The target is a bacterial PIN domain-containing protein.

Target sequence: MRLLISDANVLIDIEEGELVPVLFQLPHRIATPDILFFDELESHHPELPEAGLELLPMSGDLIDEAGRQAAVHSAPSRYDMLALVLAREQECVLLTGDNPLRKLASEQGVEVHGTLWLVEQMIGEMLLSRDAARAAYERMRSRGSRLPWEKAFRRLERL

Starting minibinder sequence: MSKEERLLELLERLFGFMAAGDFVKFGEAAREVRELLEEMRGEPSRYPELREAVARYLESGLYLDFRRAERIYERVRGREERRR

All structures and outcomes here are computed predictions, and none has been checked by experiment.

## Variant 1: positions 24 and 62

In the starting binder, Val24 in helix 2 rests against target Gly67 and Arg68, and loop residue Leu62 against target Pro57. When p.Val24His/p.Leu62Arg is introduced, predicted binding improves, and this variant becomes the incumbent, the best design so far.

Both new residues keep the old packing, and His24 adds a hydrogen bond to target Asp64. That bond may contribute, but the two changes cannot be credited separately.

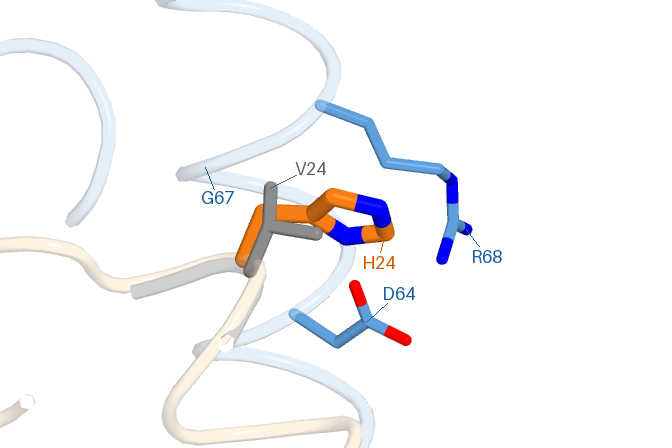
p.Val24His beside target Asp64, Gly67 and Arg68, with the old side chain gray, the new one orange and target residues blue. Only one of the repeated predictions is pictured each time, with dashes for its possible hydrogen bonds; the discussion ignores those that don't recur across predictions.

## Variant 2: positions 23 and 24

Next to His24, binder Phe23 packs against target Ile63, Arg78 and Leu82. In the model, p.Phe23His/p.His24Arg appears to compromise binding and is dropped.

The packing partners stay the same, but the bond from position 24 to target Asp64 disappears, as does a salt bridge the incumbent makes from Arg31 to target Asp61. These losses may matter, as may placing polar histidine against hydrophobic side chains.

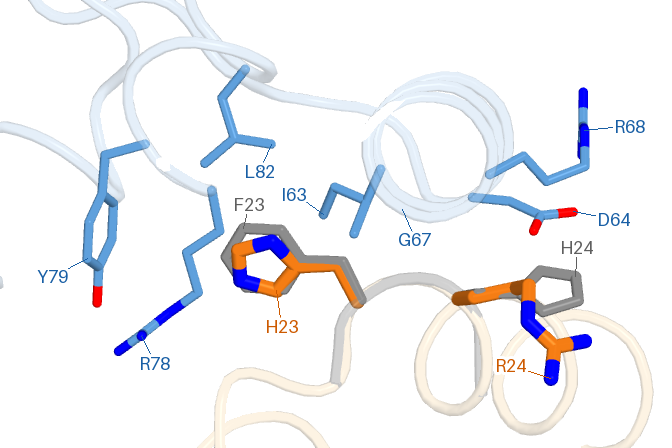
p.Phe23His/p.His24Arg with target Ile63, Asp64, Gly67, Arg68, Arg78, Tyr79 and Leu82.

## Variant 3: position 63

Binder Tyr63, in helix 4, lies against target Asp34, Ile35 and Phe38, and hydrogen-bonds to Asp39 and, through backbone, to Asp34. The p.Tyr63Phe mutant is expected to bind about as well as the incumbent, which stays.

Phenylalanine keeps everything except the bond to Asp39. The ring therefore seems more important than its hydroxyl.

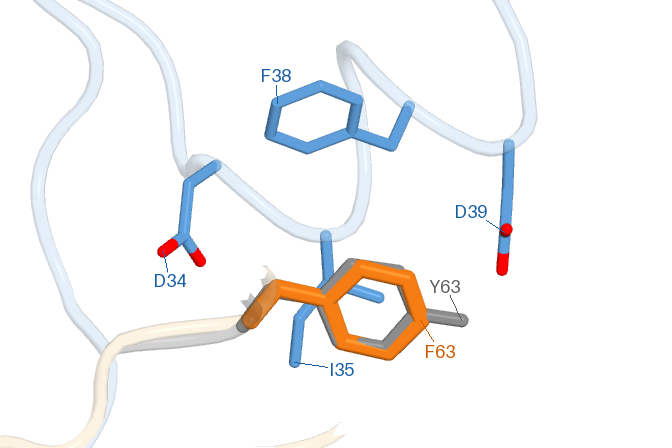
p.Tyr63Phe with target Asp34, Ile35, Phe38 and Asp39.

## Variant 4: position 21

Gly21, in the loop before the binder's helix 2, only grazes target Arg78. For this binder, p.Gly21Tyr is predicted to hinder binding and is not kept.

Tyr21 gains packing against target Arg78 and Tyr79, and binder Arg31 is no longer close to the like charge of target Arg68. Both look favorable, so the contacts do not explain the decline.

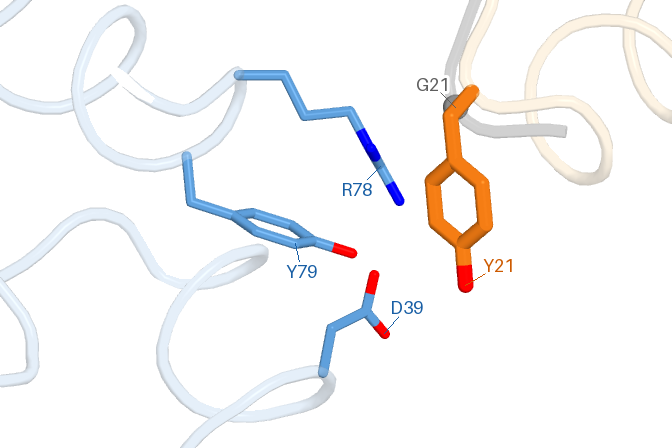
p.Gly21Tyr with target Asp39, Arg78 and Tyr79.

## Variant 5: position 23

The change p.Phe23Trp enlarges the binder ring that meets target Ile63, Arg78 and Leu82. By the model's reckoning, this variant is about as good a binder as the incumbent, which remains.

Trp23 additionally reaches target Gly67 and Tyr79, while binder His24 loses Gly67 and Arg31 again avoids target Arg68. The site seems to have room for a larger aromatic group without rewarding it.

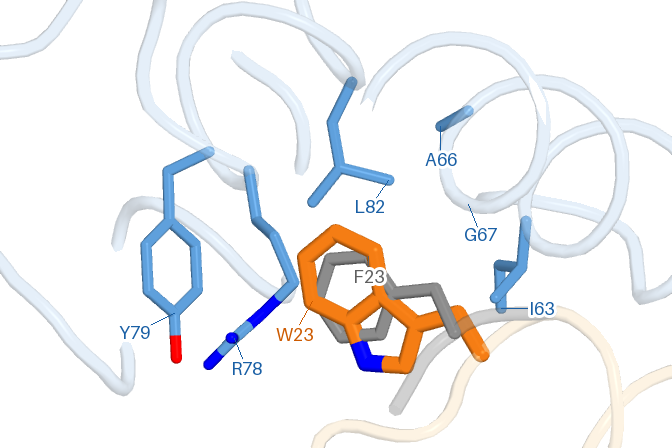
p.Phe23Trp with target Ile63, Ala66, Gly67, Arg78, Tyr79 and Leu82.

## Variant 6: positions 26 and 31

Along binder helix 2, Phe26 touches target Ile63, and Arg31 forms salt bridges with target Asp61 and Asp64 while lying near Arg68. Carrying p.Phe26Leu/p.Arg31Pro, the binder is predicted to attach less firmly, so neither change is kept.

Leu26 still meets Ile63, and binder Phe23 picks up target Ile35 and Tyr79, but Pro31 makes no lasting contact. Proline removes the charge pairing and tends to disrupt helices, making it the likelier cause, though Leu26 may share the blame.

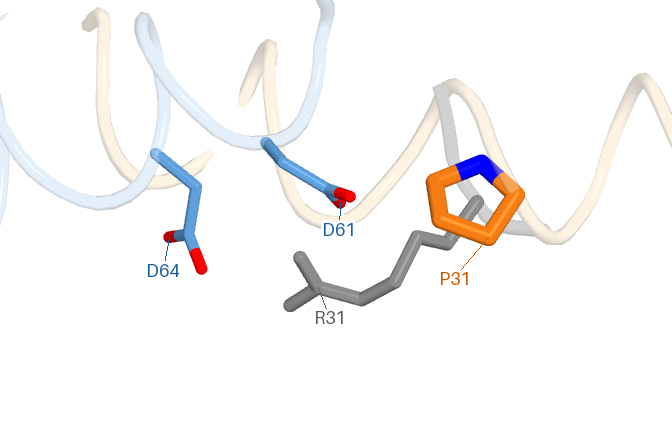
p.Arg31Pro with target Asp61 and Asp64.

## Variant 7: positions 24 and 62

Binder His24 bonds to target Asp64 and rests on Gly67 and Arg68, while binder Arg62 covers target Pro57. When p.His24Lys/p.Arg62Lys is introduced, predicted binding declines, and the incumbent stands.

Lys24 retains only Gly67, Lys62 merely brushes target Asp34 and Pro57, and binder Arg31 loses its bridge to target Asp61. Even on this acidic surface, positive charge seems a poor substitute for fit.

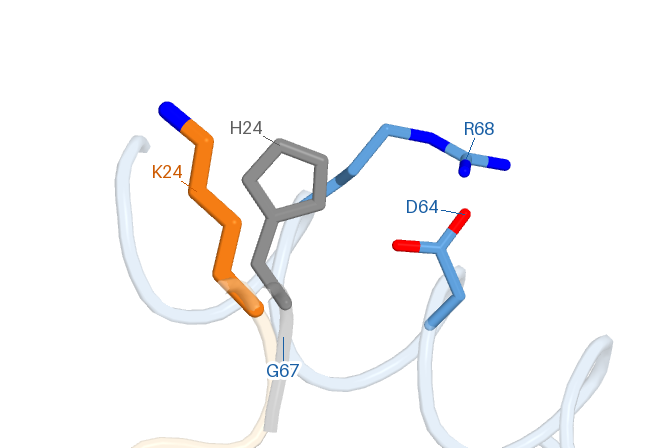
p.His24Lys with target Asp64, Gly67 and Arg68.

## Variant 8: position 61

Binder loop residue Gly61 makes a backbone-to-backbone hydrogen bond with target Met58. In the model, p.Gly61Ile appears to boost binding, giving a new incumbent.

Ile61 trades that bond for packing along target Pro57, Met58 and Ser59. Elsewhere, binder Tyr63 settles against target Asp39, and binder Arg31 is clear of target Arg68. The gain plausibly comes from covering a target loop with a nonpolar side chain, which glycine lacks.

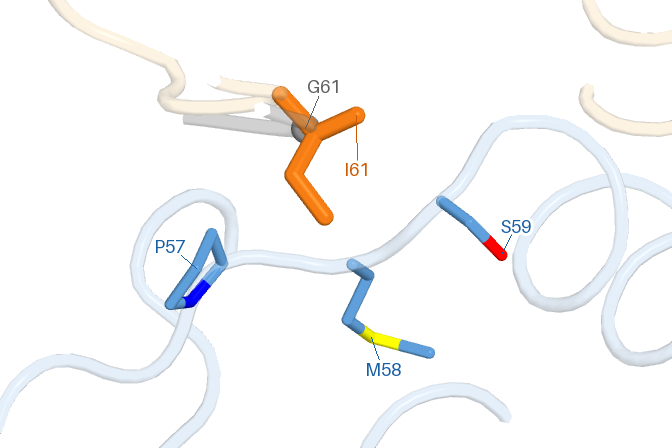
p.Gly61Ile with target Pro57, Met58 and Ser59.

## Variant 9: position 64

Leu64, in binder helix 4, leans on target Phe38. The p.Leu64Arg mutant is expected to bind less avidly than the incumbent and is set aside.

Arg64 finds no stable partner, and binder Tyr63 loses its packing on target Asp39. A flexible, charged side chain probably prefers water to covering Phe38.

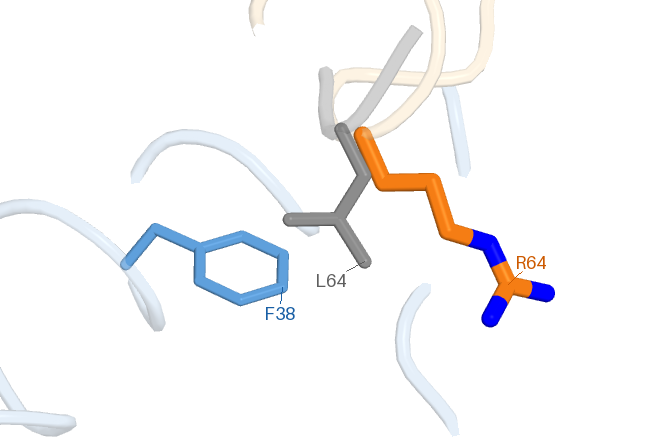
p.Leu64Arg with target Phe38.

## Variant 10: position 63

The change p.Tyr63Phe returns, now with Ile61 present and binder Tyr63 contacting target Asp34, Ile35, Phe38 and Asp39. For this binder, it is predicted to be roughly neutral, and Tyr63 stays.

Phe63 gives up both packing and hydrogen bonding with Asp39 but keeps the rest. In a second background, the hydroxyl again looks dispensable.

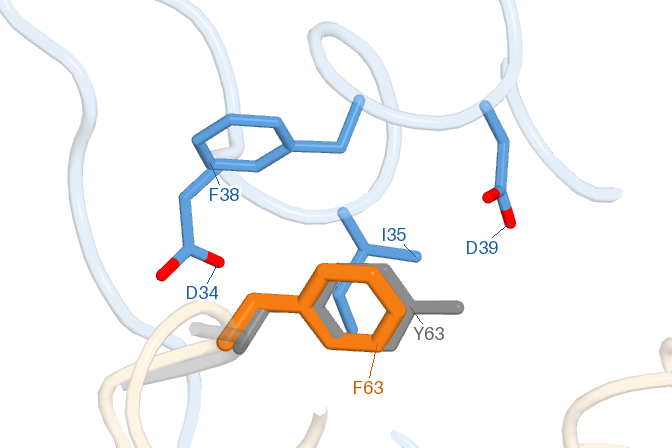
p.Tyr63Phe with target Asp34, Ile35, Phe38 and Asp39.

## Variant 11: positions 24 and 62

The changes p.His24Leu/p.Arg62Asn replace the binder histidine at target Asp64, Gly67 and Arg68, and the arginine at target Pro57. By the model's reckoning, this variant is a weaker binder than the incumbent, which is retained.

Leu24 preserves the packing but cannot bond to Asp64, and the shorter Asn62 hardly reaches target Asp34 or Pro57. The bridge from binder Arg31 to target Asp61 goes too, as in every replacement of His24. Histidine may help organize this patch, although it is never changed alone.

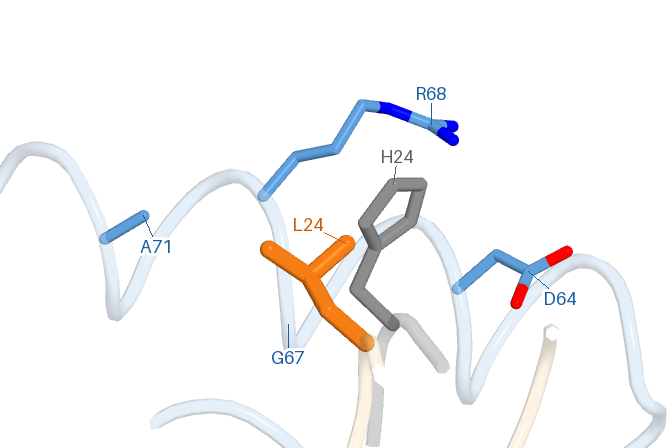
p.His24Leu with target Asp64, Gly67, Arg68 and Ala71.

## Variant 12: position 64

The change p.Leu64Ala shortens the binder side chain lying on target Phe38. Carrying it, the binder is predicted to attach less firmly, so Leu64 stays.

Ala64 scarcely reaches the ring. Taken with the arginine result, this suggests the position needs both nonpolar character and sufficient size.

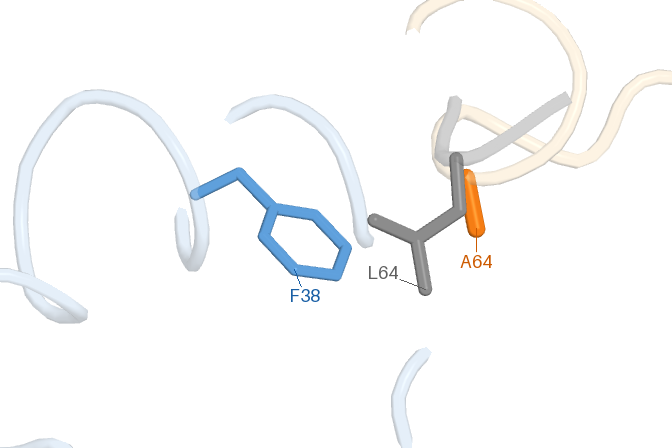
p.Leu64Ala with target Phe38.

## Variant 13: position 21

Binder Gly21 still makes only glancing contact with target Arg78. When p.Gly21Val is introduced, predicted binding improves, and the variant becomes the incumbent.

Val21 packs against target Arg78 and Tyr79, and both it and binder Ala20 gain backbone hydrogen bonds with Arg78. Tyrosine, tried in an earlier incumbent, reached the same residues without those bonds. Compact, branched valine may hold the loop in a shape that allows them.

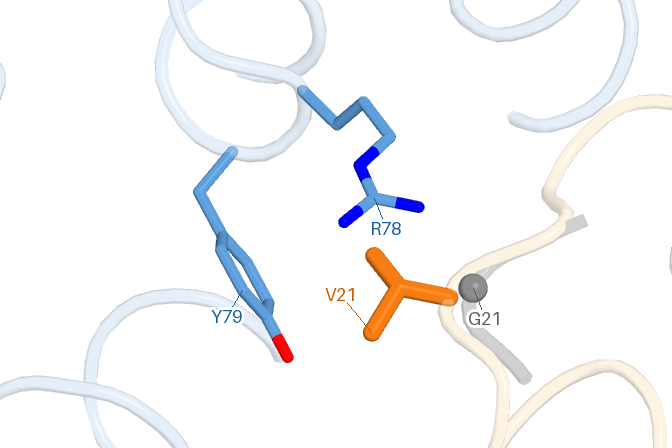
p.Gly21Val with target Arg78 and Tyr79.

## Variant 14: positions 23 and 63

Binder Phe23 now sits among target Ile63, Arg78, Tyr79 and Leu82, while binder Tyr63 spans target Asp34, Ile35, Phe38 and Asp39. In the model, p.Phe23Gln/p.Tyr63Glu appears to compromise binding severely and is discarded.

The variant cannot be placed reliably on the target, so its contacts are unknown. Losing both rings presumably removes much hydrophobic burial, and Glu63 would bring negative charge toward the target's aspartates. The share of each change is unresolved.

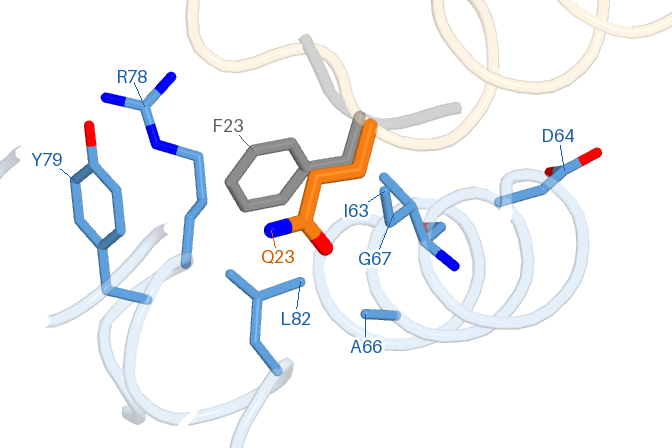
p.Phe23Gln, with the variant superimposed on the incumbent's pose, beside target Ile63, Asp64, Ala66, Gly67, Arg78, Tyr79 and Leu82.

## Variant 15: position 20

Ala20, in binder helix 1, makes a backbone hydrogen bond with target Arg78. The p.Ala20Glu mutant is expected to bind much as the incumbent does and is not adopted.

Glu20 keeps that bond and forms no salt bridge. The side chain probably matters little because the backbone makes the contact.

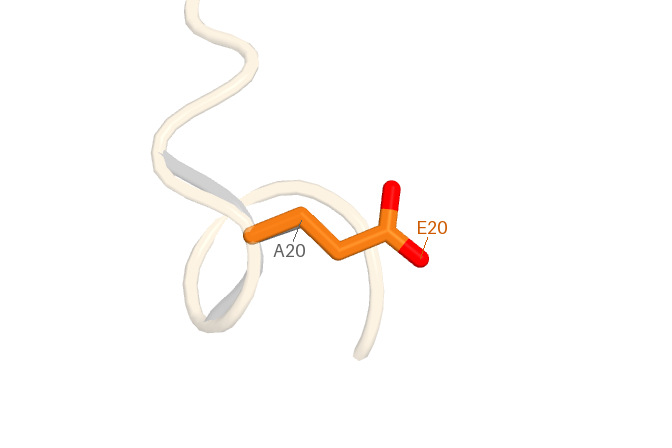
p.Ala20Glu, with no target residue near enough to be drawn.

## Variant 16: position 31

Binder Arg31 pairs with target Asp61 and Asp64. For this binder, p.Arg31Tyr is predicted to hinder binding, and the incumbent stays.

Tyr31 holds no persistent contact with the target. This single change, free of proline's backbone effects, suggests that the salt bridges themselves are valuable.

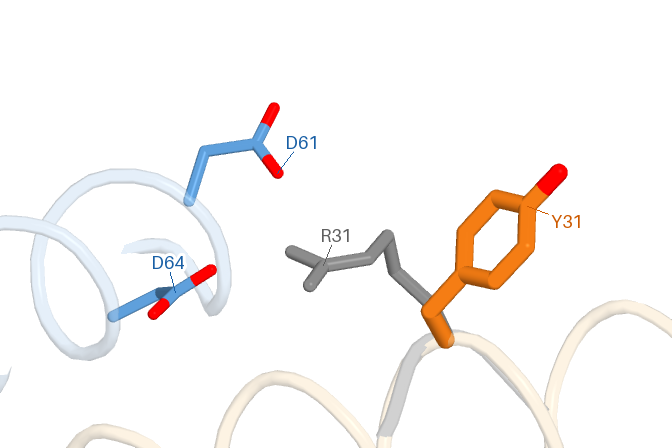
p.Arg31Tyr with target Asp61 and Asp64.

## What the target wants

The best design overall is variant 13, carrying p.Gly21Val/p.Val24His/p.Gly61Ile/p.Leu62Arg. It is predicted to bind far better than the start, with a confidently modelled interface.

Final sequence: MSKEERLLELLERLFGFMAAVDFHKFGEAAREVRELLEEMRGEPSRYPELREAVARYLESIRYLDFRRAERIYERVRGREERRR

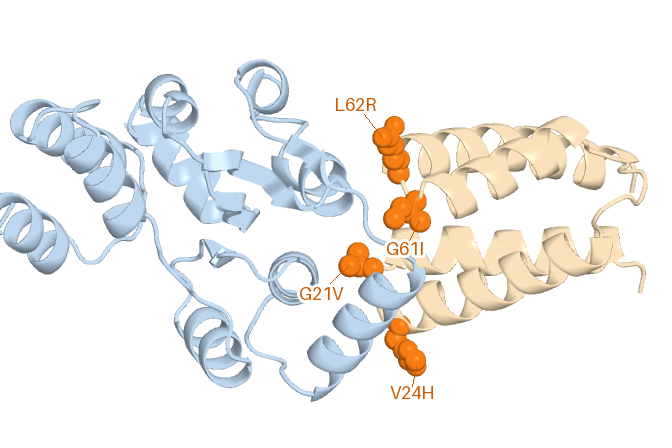
The final complex, with the target pale blue, the binder pale orange and side chains that differ from the start as orange spheres.

The predictions favor aromatic rings at binder positions 23 and 63: phenylalanine or tryptophan against target Ile63 and Leu82, and tyrosine or phenylalanine against target Ile35 and Phe38. They also favor branched nonpolar side chains, with Val21 at target Arg78 and Tyr79, Ile61 along target Pro57 to Ser59, and Leu64 on target Phe38.

For target Asp61 and Asp64, the preferred partner is binder Arg31, with His24 also bonding to Asp64. His24 and Arg62, which covers target Pro57, are supported as a pair. Binder Met18 and Arg67 meet target Ile35 and Glu42 respectively but are never varied, and Phe26 is never tested alone. Position 20 tolerates glutamate.

The predictions argue against making both aromatic anchors polar, shrinking or charging position 64, putting tyrosine at 21, and giving up the salt bridges at 31.